Tuning a nanobody against a Cellulosimicrobium DUF1877 protein

The starting design was a nanobody modelled against a DUF1877 family protein from Cellulosimicrobium, where it lay across a hydrophobic patch bordered by acidic loops.

Target sequence: MGILTDYFAAPDDTRAATAAALGPDSPDPLTSQPAFATVELKGIDPFVVAGTLTSLLTDRPYAEVTADARHGSLVATAGDEGPWVVSVTDTLVGALAGATPAALDEVAVRWAATEELEGSDPADLADALHRLSALCARADDAGHRLYCWTSL

Starting nanobody: EVQLVESGGGVVQPGGSLRLSCAASGFPFSLSLMSWVRQAPGKGPEWVSYIFPVESMKRYADSVKGRFTISRDNSKNTLYLQMNSLRPEDTALYYCAKPKYRRGDWYFDLSSQGTLVTVSS

In silico complex, binder last:
């Protein structure tokens, strides 16, 4: 079973929705560059796994951070069985963009200890967090939001 | 501790219908990817369907597409499988599962009891 979870930045839900059919990394026909700034993260779903990350980064309860209306909300589908685009909370984006490298490394260890990521190497998760943090910083600078493209 | 309890299996004739239920506890069910997996006598496990926390984000194995419908009730922490137009080859022990990502790959934990579906030929 191969589940893809690609995180990307877009100006709004309408633009993010255009990524559904071909993925956010597909070349823009006008520039031949990827249509969206994208980070591919294996095993990092935008629901429970992103929720635990948000809780760890903000020291807020899991139930509170996952109650945000943007948390894992469906933005678009390319068909009956996907692919799909879901939204990511602005809370998570801000927390990742504002985190120091040391804080990301500390969170990666705690994140690796969660049930959903049992057996993961904390160093691999730290690398994922640094790449995601860079994407979030770019999104903040551009006034963009974050989304996750999911395919089964 | 993750706990999954399947029910609703039984003996039916070809062309019949059954609805399976899975009561979930010990994890955030409403935010978890859930699956039905079946194991026919003498065969390995076969995935049947997946459903994400969003009801419309679901997929089926080709062998059951158009006949089976996966659904969930997040307020009751319950997963369902409506099985219509049942065939003898659907005879199996059916498990609900919460897939886990471990060591770069996805796994099904089939440690629950399951619920037996027998379609008599």
């Amino acid at each position: 079973m191969g589940i893809l979870t690609d995180y990307f930045a877009a100006p709004d839900d309408t633009r993010a929705a255009t990524a559904a059919a071909l993925g956010p990394d597909s070349p823009d026909p006008l520039t031949s560059q990827p249509a969206f700034a994208t980070v591919e993260l294996k095993g990092i779903d935008p629901f429970v796994v992103a929720g635990t990350l948000t809780s760890l980064l903000t020291d807020r309860p899991y139930a509170e951070v996952t109650a945000d209306a943007r948390h894992g909300s469906l933005v678009a589908t390319a068909g009956d069985e996907g692919p799909w685009v879901v939204s990511v909370t602005d809370t998570l984006v801000g927390a990742l963009a504002g985190a120091t490298p040391a804080a990301l490394d500390e969170v990666a260890v705690r994140w690796a200890a969660t049930e959903e990521l049992e057996g993961s190497d904390p160093a691999d998760l730290a690398d994922a967090l640094h790449r995601l943090s860079a994407l979030c910083a770019r999104a903040d600078d551009a006034g963009h939001r974050l989304y996750c493209w999911t395919s089964l | 501790e993750v706990q999954l309890v399947e029910s609703g299996g039984g003996v039916v004739q070809p062309g019949g219908s059954l609805r399976l239920s899975c009561a979930a506890s010990g994890f955030p069910f409403s935010l978890s990817l859930m699956s039905w997996v079946r194991q026919a006598p003498g065969k390995g496990p076969e995935w049947v369907s997946y459903i994400f926390p969003v009801e419309s984000m679901k997929r089926y194995a080709d062998s059951v597409k158009g006949r089976f419908t996966i659904s969930r009730d997040n307020s009751k922490n319950t997963l369902y499988l409506q099985m219509n137009s049942l065939r003898p080859e659907d005879t199996a022990l059916y498990y609900c599962a919460k897939p886990k990502y471990r060591r770069g790959d996805w796994y099904f934990d089939l440690s629950s009891q399951g619920t037996l579906v027998t379609v008599s030929s």

Residues are numbered sequentially along each chain, not by an antibody scheme. The binder's L31, F52 and M57 gathered around target F47, while its W106 and F108 rested on target M1. At the edges, binder arginines and lysines formed salt bridges with target E81, E116 and E118.

Nothing was measured in a lab: all structures and effects were predicted by computer. Each variant was made from, and compared with, the best design so far, called the template. All replacements were in the binder.

The first variant, D105→E, lengthened an acidic side chain that only grazed target M1. It was predicted to be neutral, and the template stayed. The glutamate found no lasting partner, which probably explains why the extra length mattered so little.

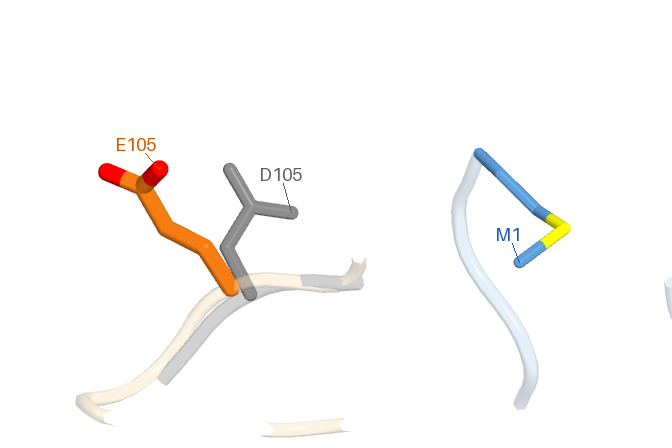
D105→E near target M1, with the old side chain in gray, the new one in orange and the target in blue. In every panel, a dashed line is a polar contact in that particular model; the description keeps to bonds found in a majority of the models.

L31→S replaced a leucine that lay against target F47, V48, Y62 and T66 and shared a backbone hydrogen bond with V48. Predicted affinity fell, and the variant was dropped. It could not be placed reliably on the target, but this template plausibly depended on nonpolar contact that a small, polar serine could not supply alone.

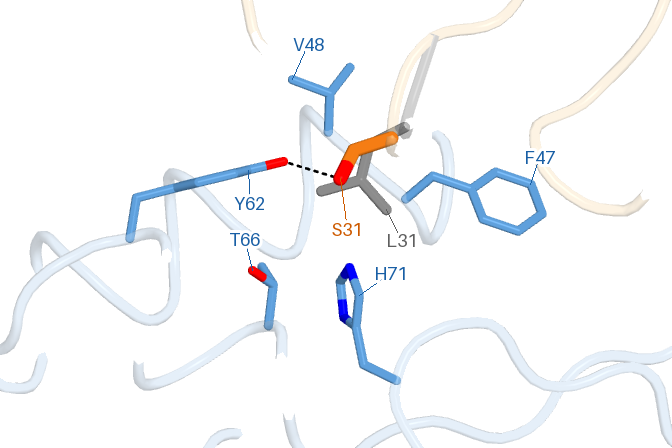
L31→S with target F47, V48, Y62, T66 and H71.

K58→L + W106→T changed a lysine at the fringe of target D80, E81 and W84, and a tryptophan resting on target M1 and I3. The pair was predicted to strengthen binding and became the template. L58 remained peripheral, while T106 made a backbone hydrogen bond with target M1. Binder Y101 left target K42, met I3 and V49, and hydrogen bonded to D45, although binder P99 lost target M1 and binder R102 lost its salt bridge. The better seating of Y101 may explain the gain, but this variant alone could not assign credit to either replacement.

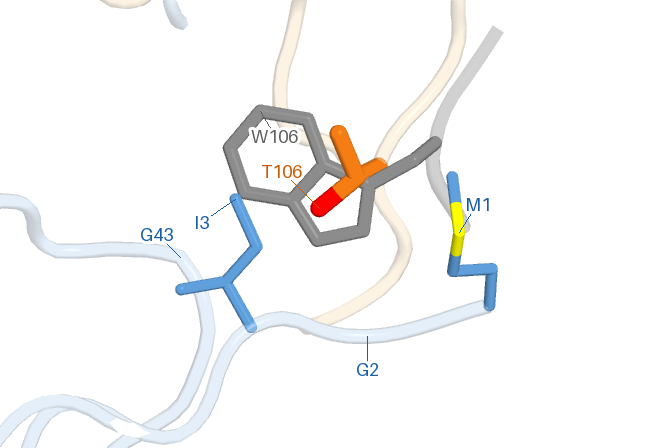
W106→T with target M1, G2, I3 and G43.

T106→W kept L58 but restored tryptophan in place of the threonine bonded to target M1. Predicted affinity was lower, so T106 stayed. The tryptophan touched target M1, I3 and G43 without the backbone bond, and binder Y101 returned to target K42, giving up its new contacts. This isolated position 106 and suggested that a bulky ring there keeps the loop from settling.

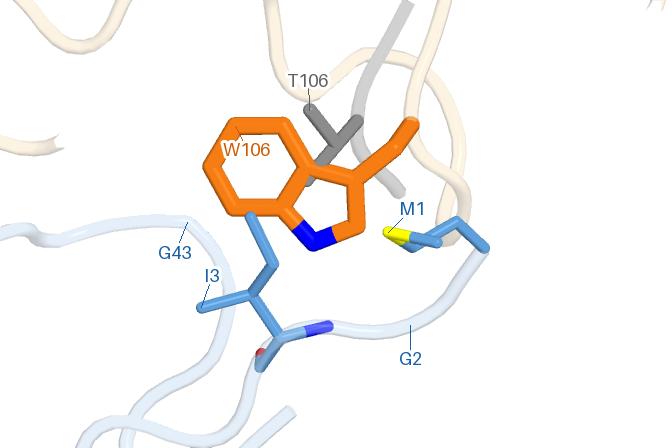
T106→W with target M1, G2, I3 and G43.

In M57→I + G104→D, the methionine had been nestled among target F47, L74, W84 and V86, and the glycine had skimmed target M1, G2, I3 and K42. The variant was predicted to be strongly deleterious and was discarded. No dependable binding arrangement emerged. Branched isoleucine may fit the patch less well than flexible methionine, or aspartate may crowd a loop that needs glycine.

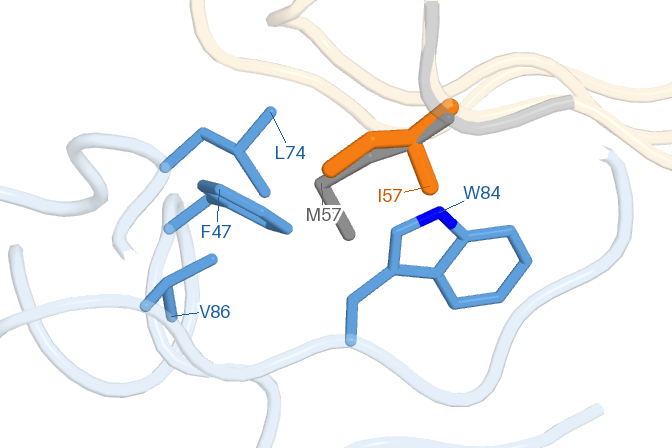
M57→I with target F47, L74, W84 and V86.

L58→T + Y101→W altered the peripheral leucine and a well-connected tyrosine. Y101 touched target I3, G43, V49 and L117, hydrogen bonded to D45, and used its backbone to bond with E116 and S120. Predicted affinity fell sharply, leaving the template unchanged. The modelled complex was too uncertain to read. Tryptophan is larger than tyrosine and lacks its hydroxyl, making it a reasonable suspect, though T58 could also have contributed.

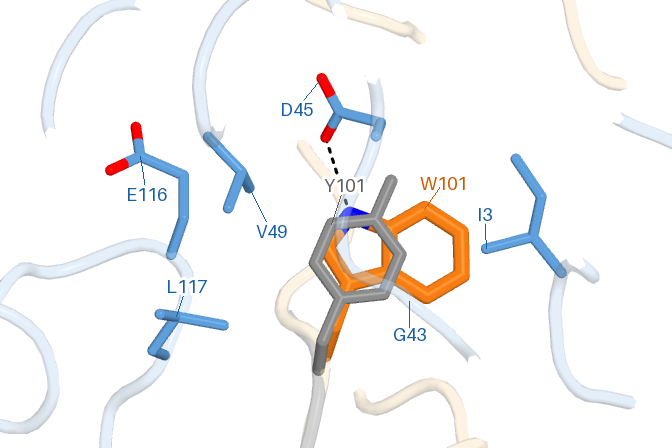
Y101→W with target I3, G43, D45, V49, E116 and L117.

D105→L removed the charge from the aspartate beside target M1. Predicted affinity was essentially unchanged, and D105 stayed. Leucine only brushed target M1 and G2, consistent with a position too marginal for its chemistry to matter much.

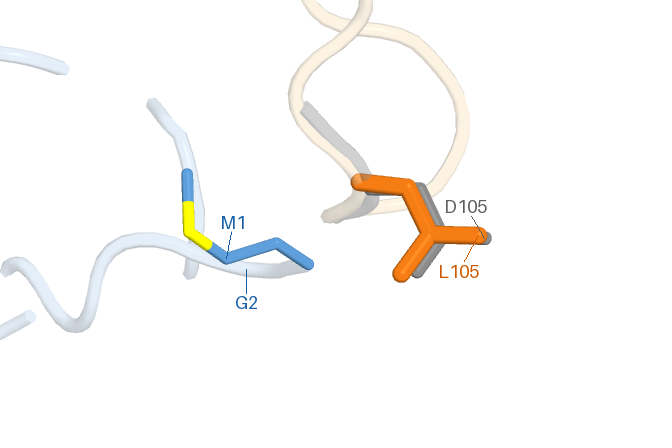
D105→L with target M1 and G2.

L31→S + S32→Y replaced the leucine lying on target F47, V48, Y62 and T66, along with a serine that scarcely reached V48. Together they were predicted to be beneficial, and both entered the template. S31 kept the backbone bond to target V48 and hydrogen bonded to Y62, while binder Y32 leaned on V48. Binder V54 reached target F47, and binder K98 switched its salt bridge from target E116 to E115, though contacts with target I3 and L152 were lost. Since S31 alone had been expected to hurt, the tyrosine may have made up for the missing leucine surface. The template had also changed in between, so that reading is tentative.

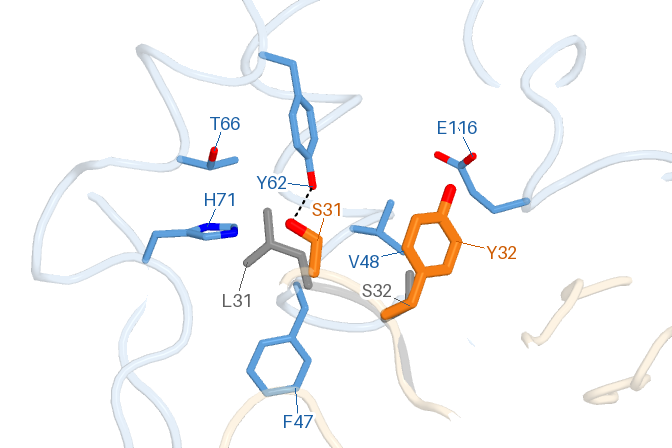
L31→S + S32→Y with target F47, V48, Y62, T66, H71 and E116.

F52→W enlarged a central aromatic residue that touched target I3, F47, W84 and T150. Predicted affinity rose substantially, and W52 was carried forward. The tryptophan kept target I3, F47 and W84 and exchanged T150 for D45 and P46. Binder Y32 also settled against target E116, and binder R59 bonded to the backbone of target E81. The broader ring probably filled this largely nonpolar site more completely.

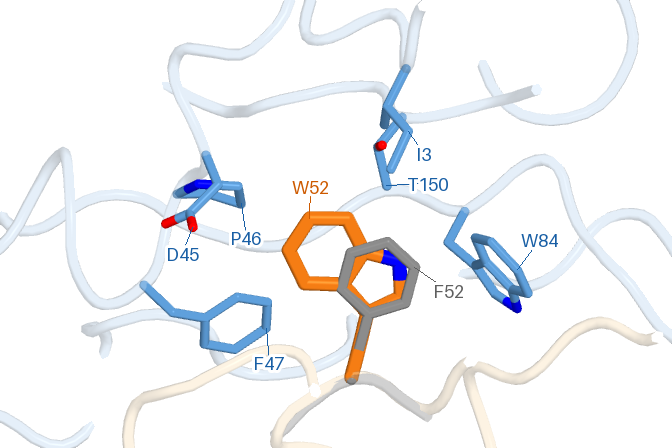
F52→W with target I3, D45, P46, F47, W84 and T150.

T106→W was then tried in this template, where the threonine both bonded to the backbone of target M1 and lay against M1 and I3. It was predicted to weaken binding greatly and was rejected. Tryptophan still touched both residues but again lost the backbone bond. Hydrogen bonds from binder S31, R59 and Y101 to target V48, E81 and S120, respectively, also disappeared, suggesting that bulk here disturbs the fit across the interface.

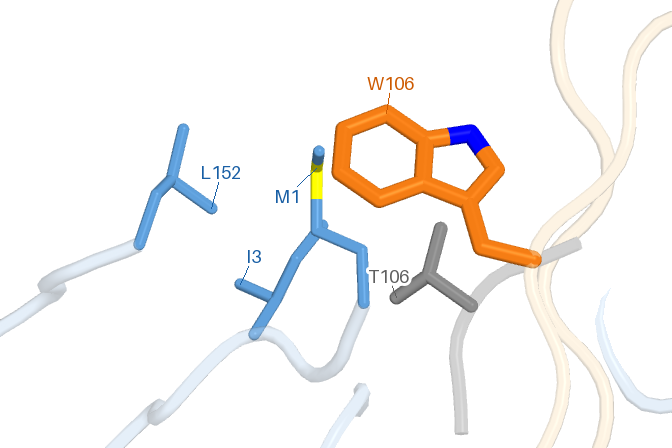
T106→W with target M1, I3 and L152.

S56→R put a long, positive side chain in place of a serine in faint contact with target L74, D80 and W84. The replacement was expected to hurt and was not kept. Arginine lay against target L74 without forming a salt bridge to D80. The contacts do not explain the decline.

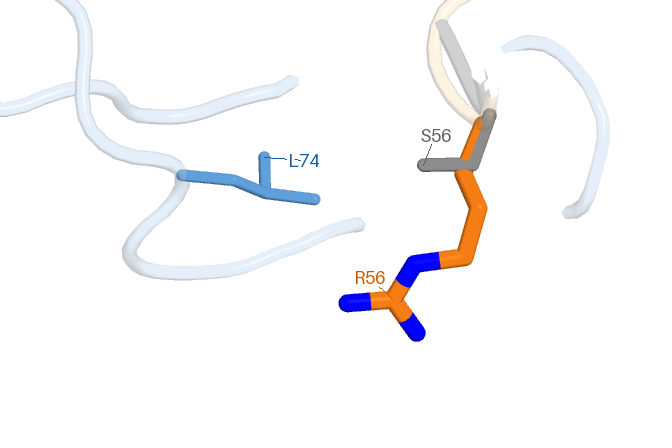
S56→R with target L74.

R59→F + K98→H changed two basic residues. The arginine touched target E81 and L152 and hydrogen bonded to their backbones, and the lysine paired with target E115. Predicted affinity was lower, so both originals stayed. F59 kept the same neighbours without the hydrogen bonds, H98 made a hydrogen bond in place of the salt bridge, and binder T106 lost its packing against target M1. Weaker polar interactions at either replaced position could account for the result.

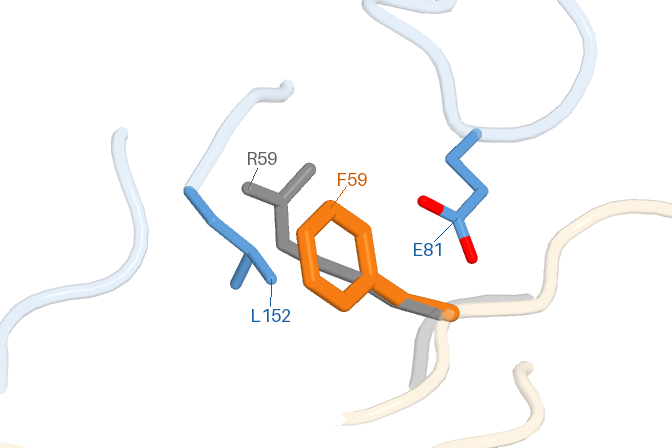
R59→F with target E81 and L152.

Y101→W + D105→G replaced the tyrosine bonded to target D45, E116 and S120, and the aspartate loosely adjoining target M1 and G2. This variant was predicted to be deleterious and was set aside. W101 kept the backbone bond to target E116 and reached I3, but lost L117 and the bonds to D45 and S120. G105 remained marginal. Binder S31 and Y32 also lost contacts, while Y50 and K100 gained some. Given the earlier tolerance at position 105, tryptophan seems the likelier cause, although glycine could have loosened the loop.

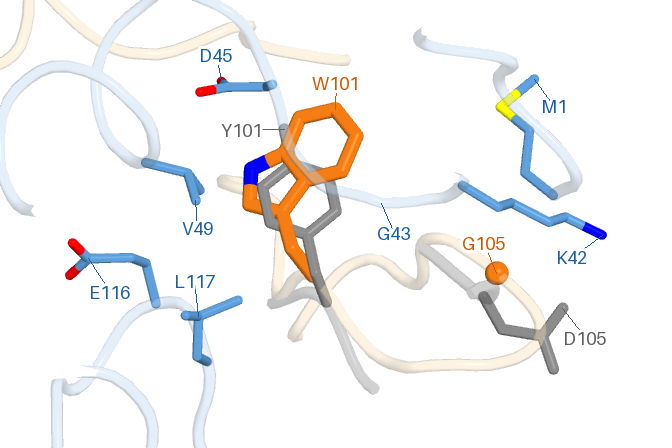
Y101→W + D105→G with target M1, K42, G43, D45, V49, E116 and L117.

S31→F + L58→D exchanged the serine bonded to target V48 and Y62, and the leucine at the edge of target D80, E81 and W84. Predicted affinity fell steeply, and the template stood. With no trustworthy structure, the cause is uncertain. Aspartate may have been repelled by target D80 and E81, or phenylalanine may have fitted poorly.

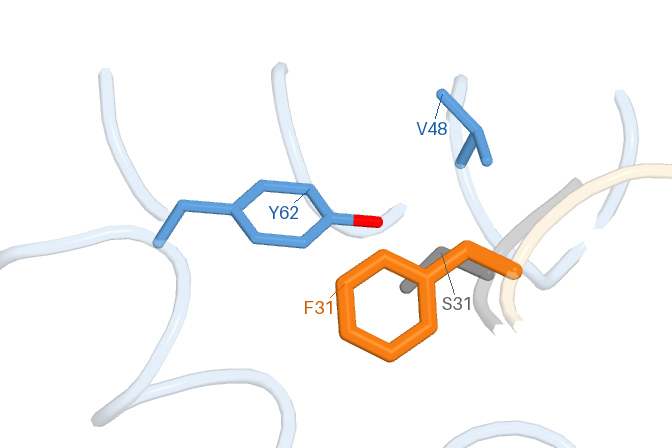
S31→F with target V48 and Y62.

S31→W changed only that serine, with its bonds to target V48 and Y62. The replacement was predicted to be neutral, so S31 remained. Tryptophan lay against both residues without the hydrogen bonds, and binder P28 lost touch with target Y62. Added ring surface may have offset those losses. This tolerance for bulk hints that D58 was the larger problem in the preceding variant.

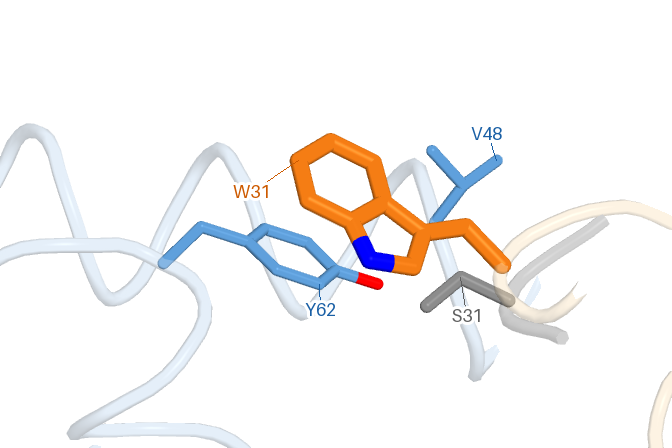
S31→W with target V48 and Y62.

The best design overall carried L31→S + S32→Y + F52→W + K58→L + W106→T. Its predicted affinity was far higher than that of the starting design, and its interface was modelled with confidence.

Final nanobody: EVQLVESGGGVVQPGGSLRLSCAASGFPFSSYLMSWVRQAPGKGPEWVSYIWPVESMLRYADSVKGRFTISRDNSKNTLYLQMNSLRPEDTALYYCAKPKYRRGDTYFDLSSQGTLVTVSS

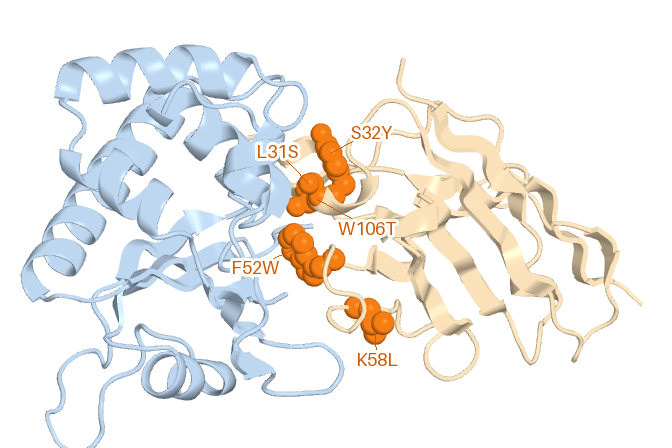
The final complex, with the target in pale blue, the binder in pale orange and side chains that differ from the start as orange spheres.

For this target, the predictions favor a hydrophobic centre around its F47 and W84, with tryptophan at binder position 52 and probably methionine at 57. They favor compact threonine at 106 against target M1, and apparently tyrosine at 101 to hydrogen bond with target D45. Near target V48 and Y62, they favor tyrosine at 32 paired with serine or tryptophan at 31. The acidic rim seems best matched by keeping binder R59 and K98, while position 105 tolerates quite different side chains. The predictions argue against tryptophan at 106, arginine at 56 and serine at 31 without its tyrosine neighbour, and less certainly against tryptophan at 101 or a negative charge at 58.